Target, a Flavobacterium NIPSNAP protein: MITCHLKYTIDPYLVSLFEQYGKLWIDLVNRFGGQHHGYFLPSEGANNIPYALFSFPSLAEYESYRKSILTDKECIEAFKLGEQSKCILSYEGTFLRPVLN

Starting binder, a 92-residue minibinder: SEKNFLINFEYPGGNLPGRIYSEDGKAVEFMFPVSKKKKEKALKKLEEKKNSLKSVEKLKKFFSEEILEFADHPQKEELAKSVSEALDVFKN

A model of the two together, with the target as the first chain:
């Protein structure tokens, strides 16, 4: 099991568009064999640093997922939302080994 | 000390690169948008250089300086900072 940790920098005026983007990817990741744990937006103050977490059984399966989504119609449309809205200024993705009960 | 890295790219509409893996099992991805027009030139430069990118410092110099001109991003200094921070995952 591998967990991807995403740290975004977003445009604080485009939070609603980022929320739409995140809801699309929750469904898409789950459809492609992942387990999405959610998007976590700032709850207090002016903060433009949201986080997301999702898991795959291995990095090999994550790579297979990334390859598959490049030709999937719904994933291509979700990528277009991110590109056209310009809500995401940057992101950093790291891969963690989960410790769970 | 030197490490080998595997750099995966994404197509279409994806960032360049997609993901970077180190031989010791660490991985990172980061945003590096490249316009369709500049993508082939950026990929060619990476392909020529990738086998010499054997340290975190060389990776940072490449992605945050040497190919930064190919980035299609309104705030290249912020992008370079984000990429440098992401690559710190490979530090011991």
């Amino acid at each position: 099991m591998i967990t991807c940790h995403l740290k975004y920098t977003i445009d604080p005026y485009l939070v609603s568009l980022f929320e739409q983007y995140g809801k699309l990817w929750i469904d898409l990741v789950n459809r492609f064999g992942g387990q999405h744990h959610g998007y976590f937006l700032p709850s207090e103050g002016a903060n433009n640093i949201p986080y997301a977490l999702f898991s795959f059984p291995s990095l090999a399966e994550y790579e297979s997922y990334r390859k598959s989504i490049l030709t999937d119609k719904e994933c291509i449309e979700a990528f277009k939302l991110g590109e056209q809205s310009k809500c995401i200024l940057s992101y950093e993705g790291t891969f963690l080994r989960p410790v769970l009960n | 000390s030197e490490k080998n890295f595997l750099i995966n790219f994404e197509y279409p509409g994806g960032n360049l690169p997609g993901r970077i893996y180190s031989e010791d099992g660490k991985a990172v991805e980061f945003m590096f948008p490249v316009s369709k027009k500049k993508k082939e030139k950026a990929l060619k430069k990476l392909e020529e250089k990738k086998n010499s990118l054997k340290s975190v410092e060389k990776l940072k110099k490449f992605f945050s300086e040497e190919i930064l001109e190919f980035a299609d991003h309104p705030q290249k200094e912020e992008l370079a900072k984000s990429v440098s921070e992401a690559l710190d995952v490979f530090k011991n």

The target site combined a strand (L89 to F95) with a helical face (L59 to L70). The binder's third strand paired with the target strand through the backbones of E29 and M31, while its second strand laid R19 and Y21 against the helix.

Every structure and effect here was computed, and none was confirmed by experiment. Each mutant carried changes to the reference, the best binder up to that point.

## Mutant 1

Y11->E/F30->W replaced a loop residue grazing target L70 and a strand residue grazing target Y91. According to the prediction, it bound worse than the reference. E11 formed a salt bridge with target R66 and W30 packed on target E92, but binder M31 and H73 lost their hold around target L89, which may have outweighed the gains.

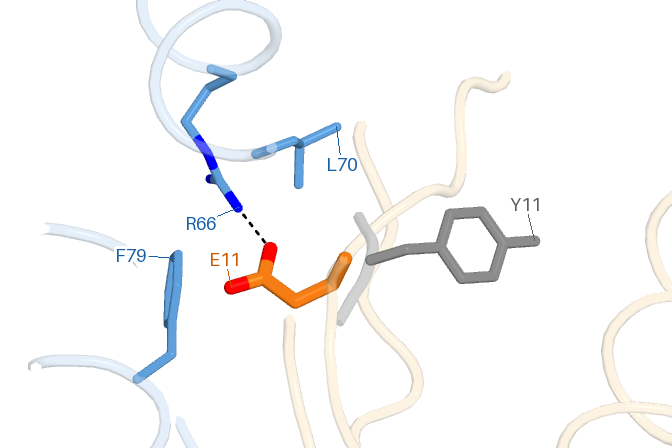
Y11->E near target R66, L70 and F79, with the old binder overlaid on the new pose (old side chain gray, new orange, target blue). Each close-up shows one of several predicted models, with close polar atoms joined by dashes; the description keeps to bonds found in a majority of the models.

## Mutant 2

P12->A/R19->K/A27->N altered residues resting on target L70, the Y62/E63/R66 patch and F95, respectively. It was predicted to reduce affinity sharply. No reliable binding mode emerged, so no single change could be blamed.

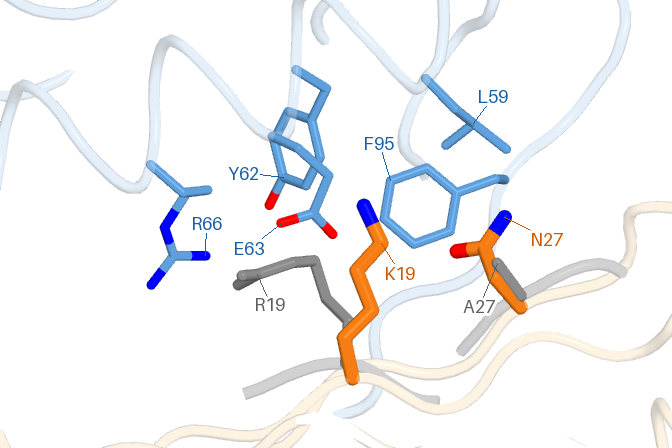
R19->K/A27->N overlaid on the earlier pose, near target E63, R66 and F95.

## Mutant 3

V28->Y/S82->Y/E85->Y replaced three residues that only brushed the target strand. The prediction classed it as strongly affinity-reducing. The complex could not be modelled with confidence; three bulky rings may have crowded the strand pairing.

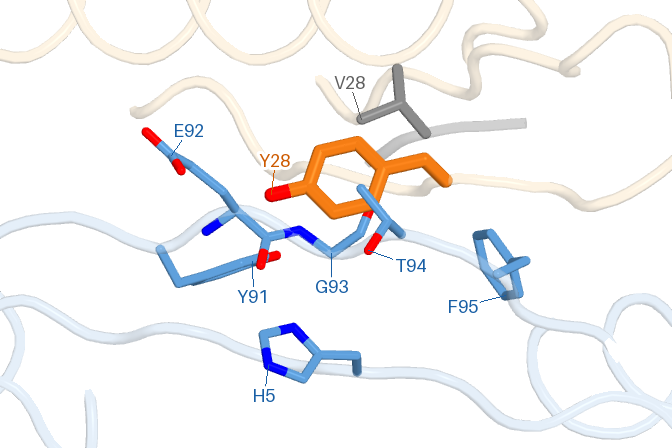
V28->Y overlaid on the earlier pose, near target G93, T94 and F95.

## Mutant 4

V28->A/E29->Q changed a marginal strand contact and the glutamate bonded to target Y62 and R66. It weakened predicted binding. Q29 kept the backbone pairing and hydrogen-bonded to both residues, but a neutral amide cannot form a salt bridge. That loss plausibly mattered, although A28 was not tested separately.

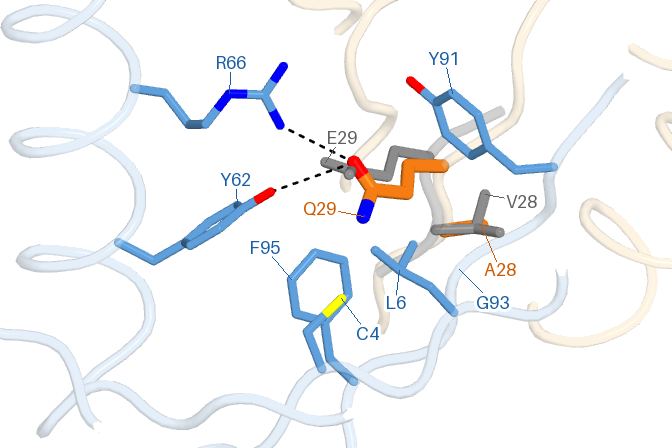
V28->A/E29->Q near target Y62, R66 and G93.

## Mutant 5

E85->H changed a third-helix residue that barely reached target E92. The mutant was expected to surpass the reference, and it became the new one. H85 packed against target E92 and hydrogen-bonded to it, probably improving on two acids lying close together.

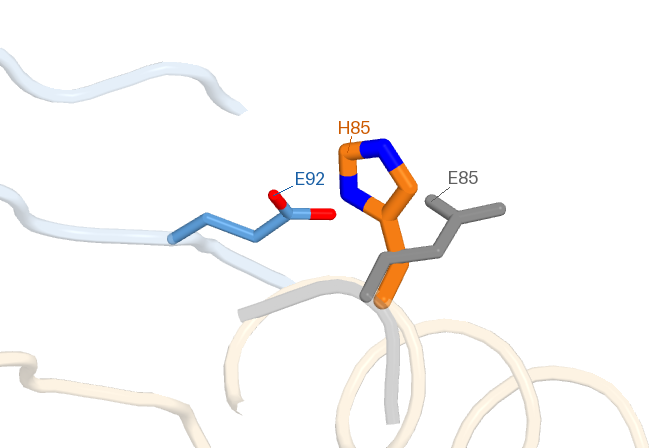
E85->H beside target E92.

## Mutant 6

R19->N/F30->H replaced the arginine salt-bridged to target E63 and a ring skimming target Y91. In the prediction, it bound far worse than the reference. No trustworthy pose remained. Asparagine lacks arginine's reach and charge, a possible cause, though H30 may have contributed.

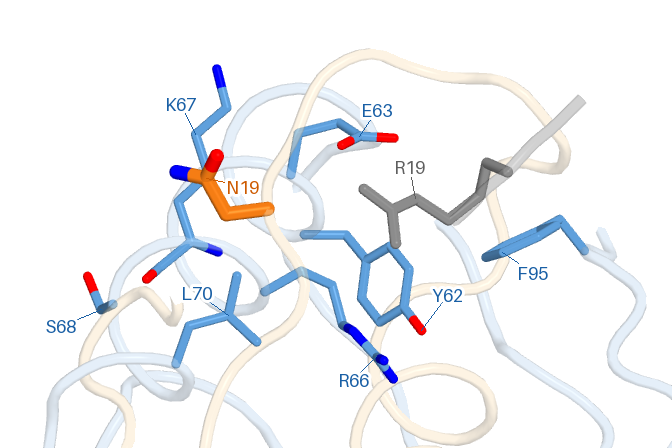
R19->N overlaid on the earlier pose, near target Y62, E63 and R66.

## Mutant 7

A27->G removed a methyl group packed against target F95. This was predicted to reduce affinity. G27 barely met the target, suggesting that the small hydrophobic contact, or alanine's stiffer backbone, helped in this pose.

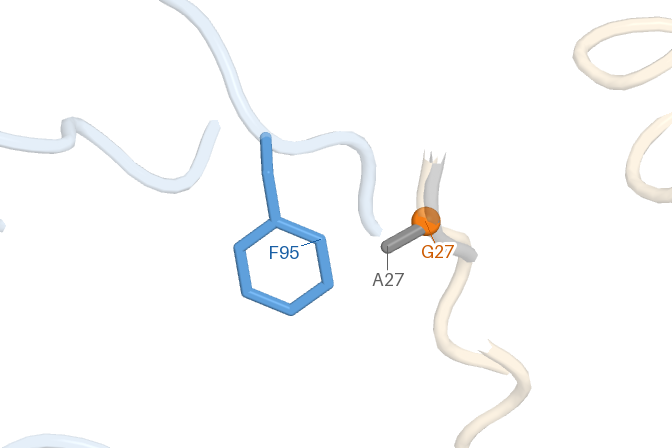
A27->G beside target F95.

## Mutant 8

P12->M/E29->K changed the proline on target L70 and the glutamate paired with target R66. Its predicted class was strongly affinity-reducing. M12 added packing on target F79, and K29 reached target C4 and L6, but the lysine put positive charge beside R66. Repulsion was a likely cost, alongside binder H85 losing target E92.

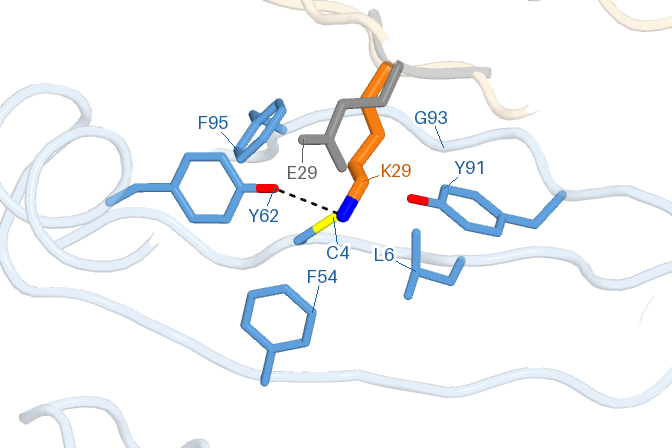
E29->K near target C4, L6 and Y62.

## Mutant 9

M31->A shortened a strand residue that lay across target L89, S90 and Y91. It greatly weakened modelled binding. A31 touched only Y91 and lost its backbone hydrogen bond there, so the long side chain probably helped hold the strands together.

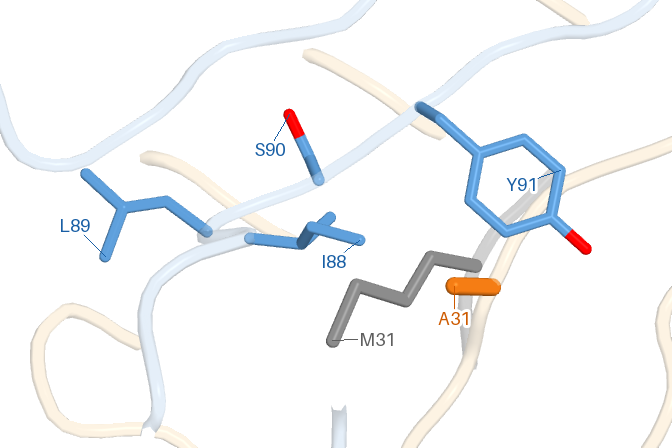
M31->A near target L89, S90 and Y91.

## Mutant 10

P17->Y/A86->L changed a second-strand residue without steady contact and a helix residue on target E92. The mutant was expected to surpass the reference by a wide margin, and replaced it. The pose shifted: Y17 packed against target R66, F79 and Y91, while L86 stayed on E92. An aromatic ring suits such neighbours and probably helped, but neither change was tested alone.

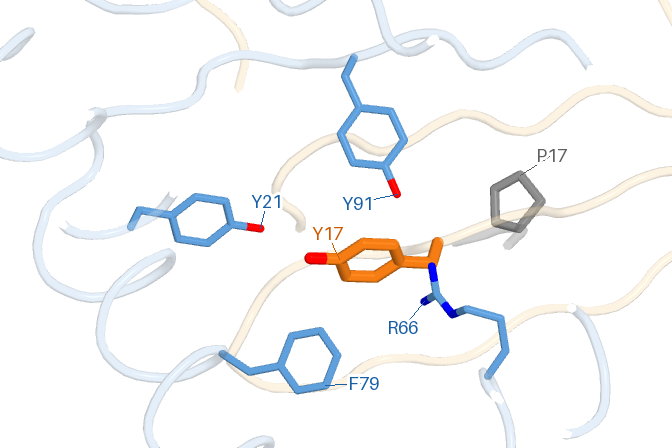
P17->Y near target R66, F79 and Y91, with the old binder overlaid on the new pose.

## Mutant 11

E10->D/A27->G/H85->K altered an acid contacting target R66 and L70, the alanine on target L59 and F95, and a histidine now without steady contact. According to the prediction, it bound about as well as the reference. D10 kept its salt bridge with R66, though binder E29 lost its own. G27 again gave up packing, perhaps offset by binder Y21 reaching target F95.

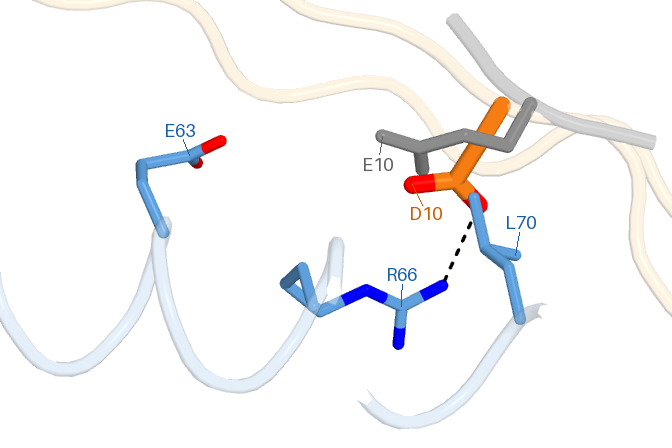
E10->D near target E63, R66 and L70.

## Mutant 12

S82->R replaced a helix serine hydrogen-bonded to target E92. It was predicted to preserve affinity, and was not kept. R82 formed a salt bridge with E92 and a hydrogen bond with target S90, gains possibly cancelled by the cost of ordering a flexible side chain.

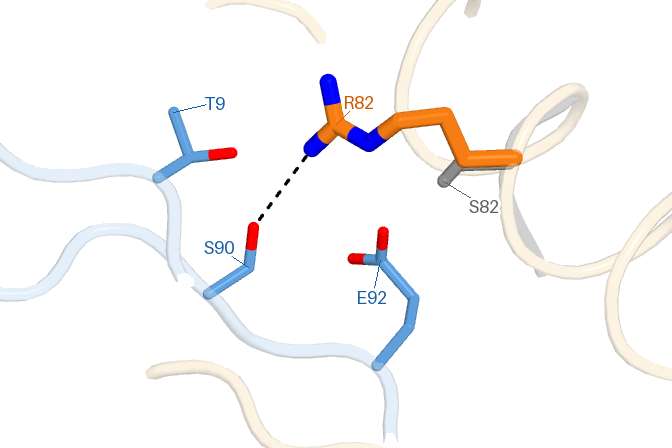
S82->R near target S90 and E92.

## Mutant 13

Y17->E/R19->K/G25->S changed the ring on target R66, F79 and Y91, the arginine bridging to target E63, and a glycine near target L59. The prediction classed it as strongly affinity-reducing. E17 bonded to R66 and Y91, and K19 kept the salt bridge, but their packing on target F79 and Y62 disappeared. Polar bonds apparently could not replace that packing.

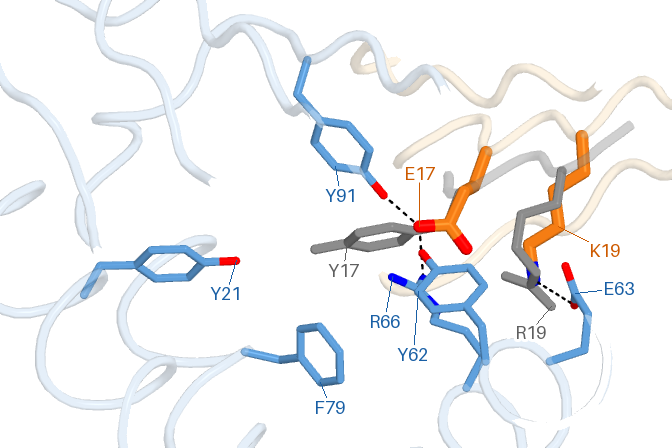
Y17->E/R19->K near target Y62, E63, R66 and F79.

## Mutant 14

K3->R/G18->I/H73->N changed two residues without steady target contact and a loop histidine touching target L89 and S90. It strengthened predicted binding and became the reference. N73 hydrogen-bonded to the backbone of L89, while R3 and I18 made no steady contact. Isoleucine may have stabilised the binder's strand, but the contacts did not settle the cause.

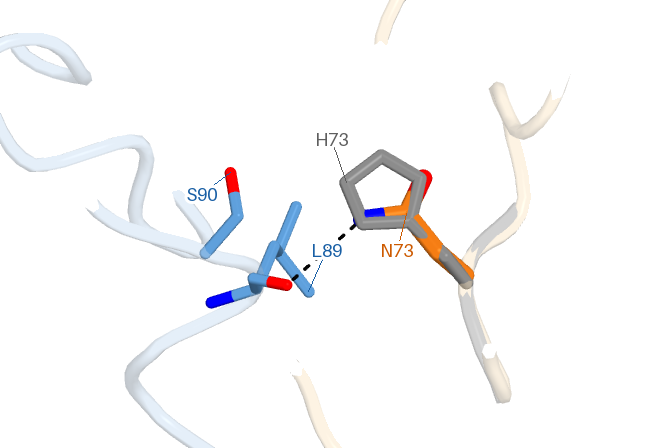
H73->N near target L89 and S90.

## Mutant 15

P12->A/S52->Y/E66->L altered the proline on target L70 and F79 and two residues off the interface. It was expected to roughly equal the reference, which stayed. A12 kept only F79, suggesting that proline was dispensable here.

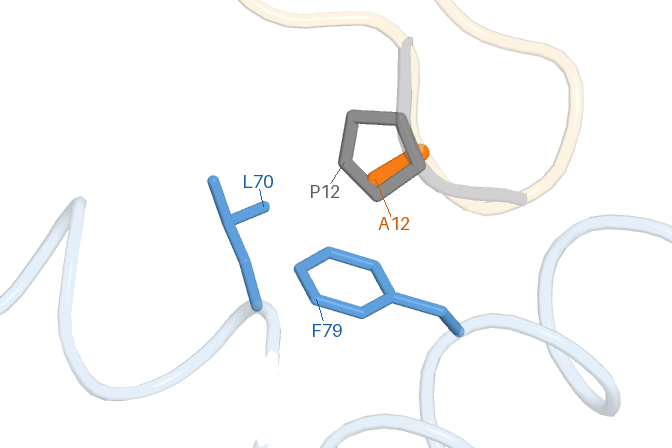
P12->A near target L70 and F79.

## Mutant 16

G13->D/P33->K replaced residues skirting target F79 and E83, and I88 and L89, respectively. Predicted binding was much like that of the reference, which was retained. D13 packed on F79 and K33 bonded to the target K86 backbone, perhaps balanced by contacts that binder Y17 and N73 lost.

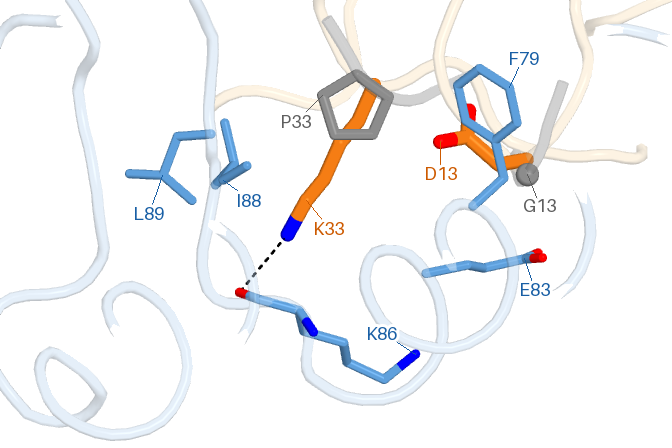
G13->D/P33->K near target F79, E83 and K86.

## Mutant 17

M31->I/V89->K changed the methionine on target I88 and Y91 and a helix valine grazing target T94. It was predicted to reduce affinity. K89 packed on T94, while I31 kept the backbone pairing but lost I88. As with alanine, shorter reach was a plausible cause, though K89 could have contributed.

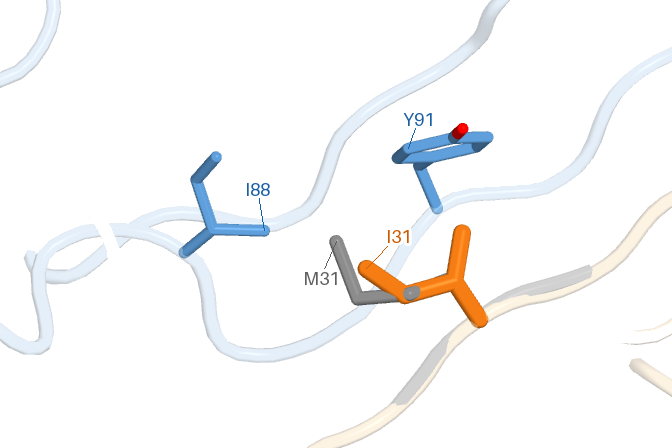
M31->I near target I88 and Y91.

## The resulting design

Mutant 14 was the best overall, carrying K3->R/P17->Y/G18->I/H73->N/E85->H/A86->L, and was predicted to bind far better than the start.

Its sequence: SERNFLINFEYPGGNLYIRIYSEDGKAVEFMFPVSKKKKEKALKKLEEKKNSLKSVEKLKKFFSEEILEFADNPQKEELAKSVSHLLDVFKN

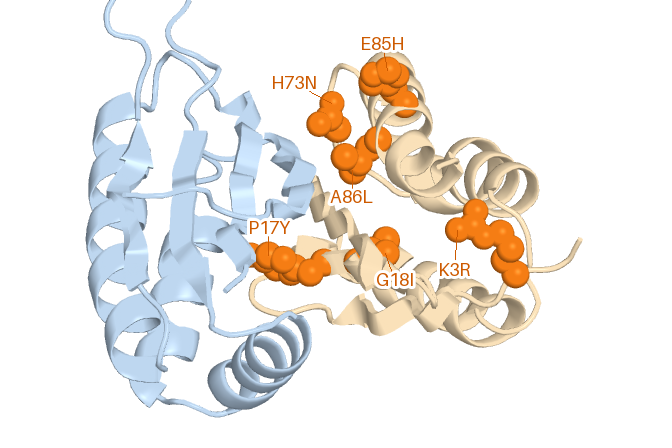
The final complex, with the target pale blue, the binder pale orange and changed side chains as orange spheres.

The predictions favored a binder that paired with the target strand at Y91 and G93 through positions 31 and 29. Position 31 did best with long, flexible methionine, and position 29 with an acid facing target Y62 and R66. On the helical side, they favored an aromatic at 17 against target R66, F79 and Y91, and arginine at 19 against target Y62 and E63. Support for 17, 19 and 29 came only from combined changes. Binder N8 and Y21 also bonded to target E63 but were never varied.

At the edges, alanine at 27 suited target F95, although glycine was tolerated in one later combination. The best design also placed N73 at the target L89 backbone and S82 and L86 against target E92. Histidine beat glutamate at 85, but lost its steady contact later.

The predictions argued against shortening 31, neutralising or reversing the charge at 29, replacing R19, exchanging Y17 for an acid, and adding several bulky rings along the target strand. Extra salt bridges and peripheral hydrogen bonds did not by themselves improve predicted affinity.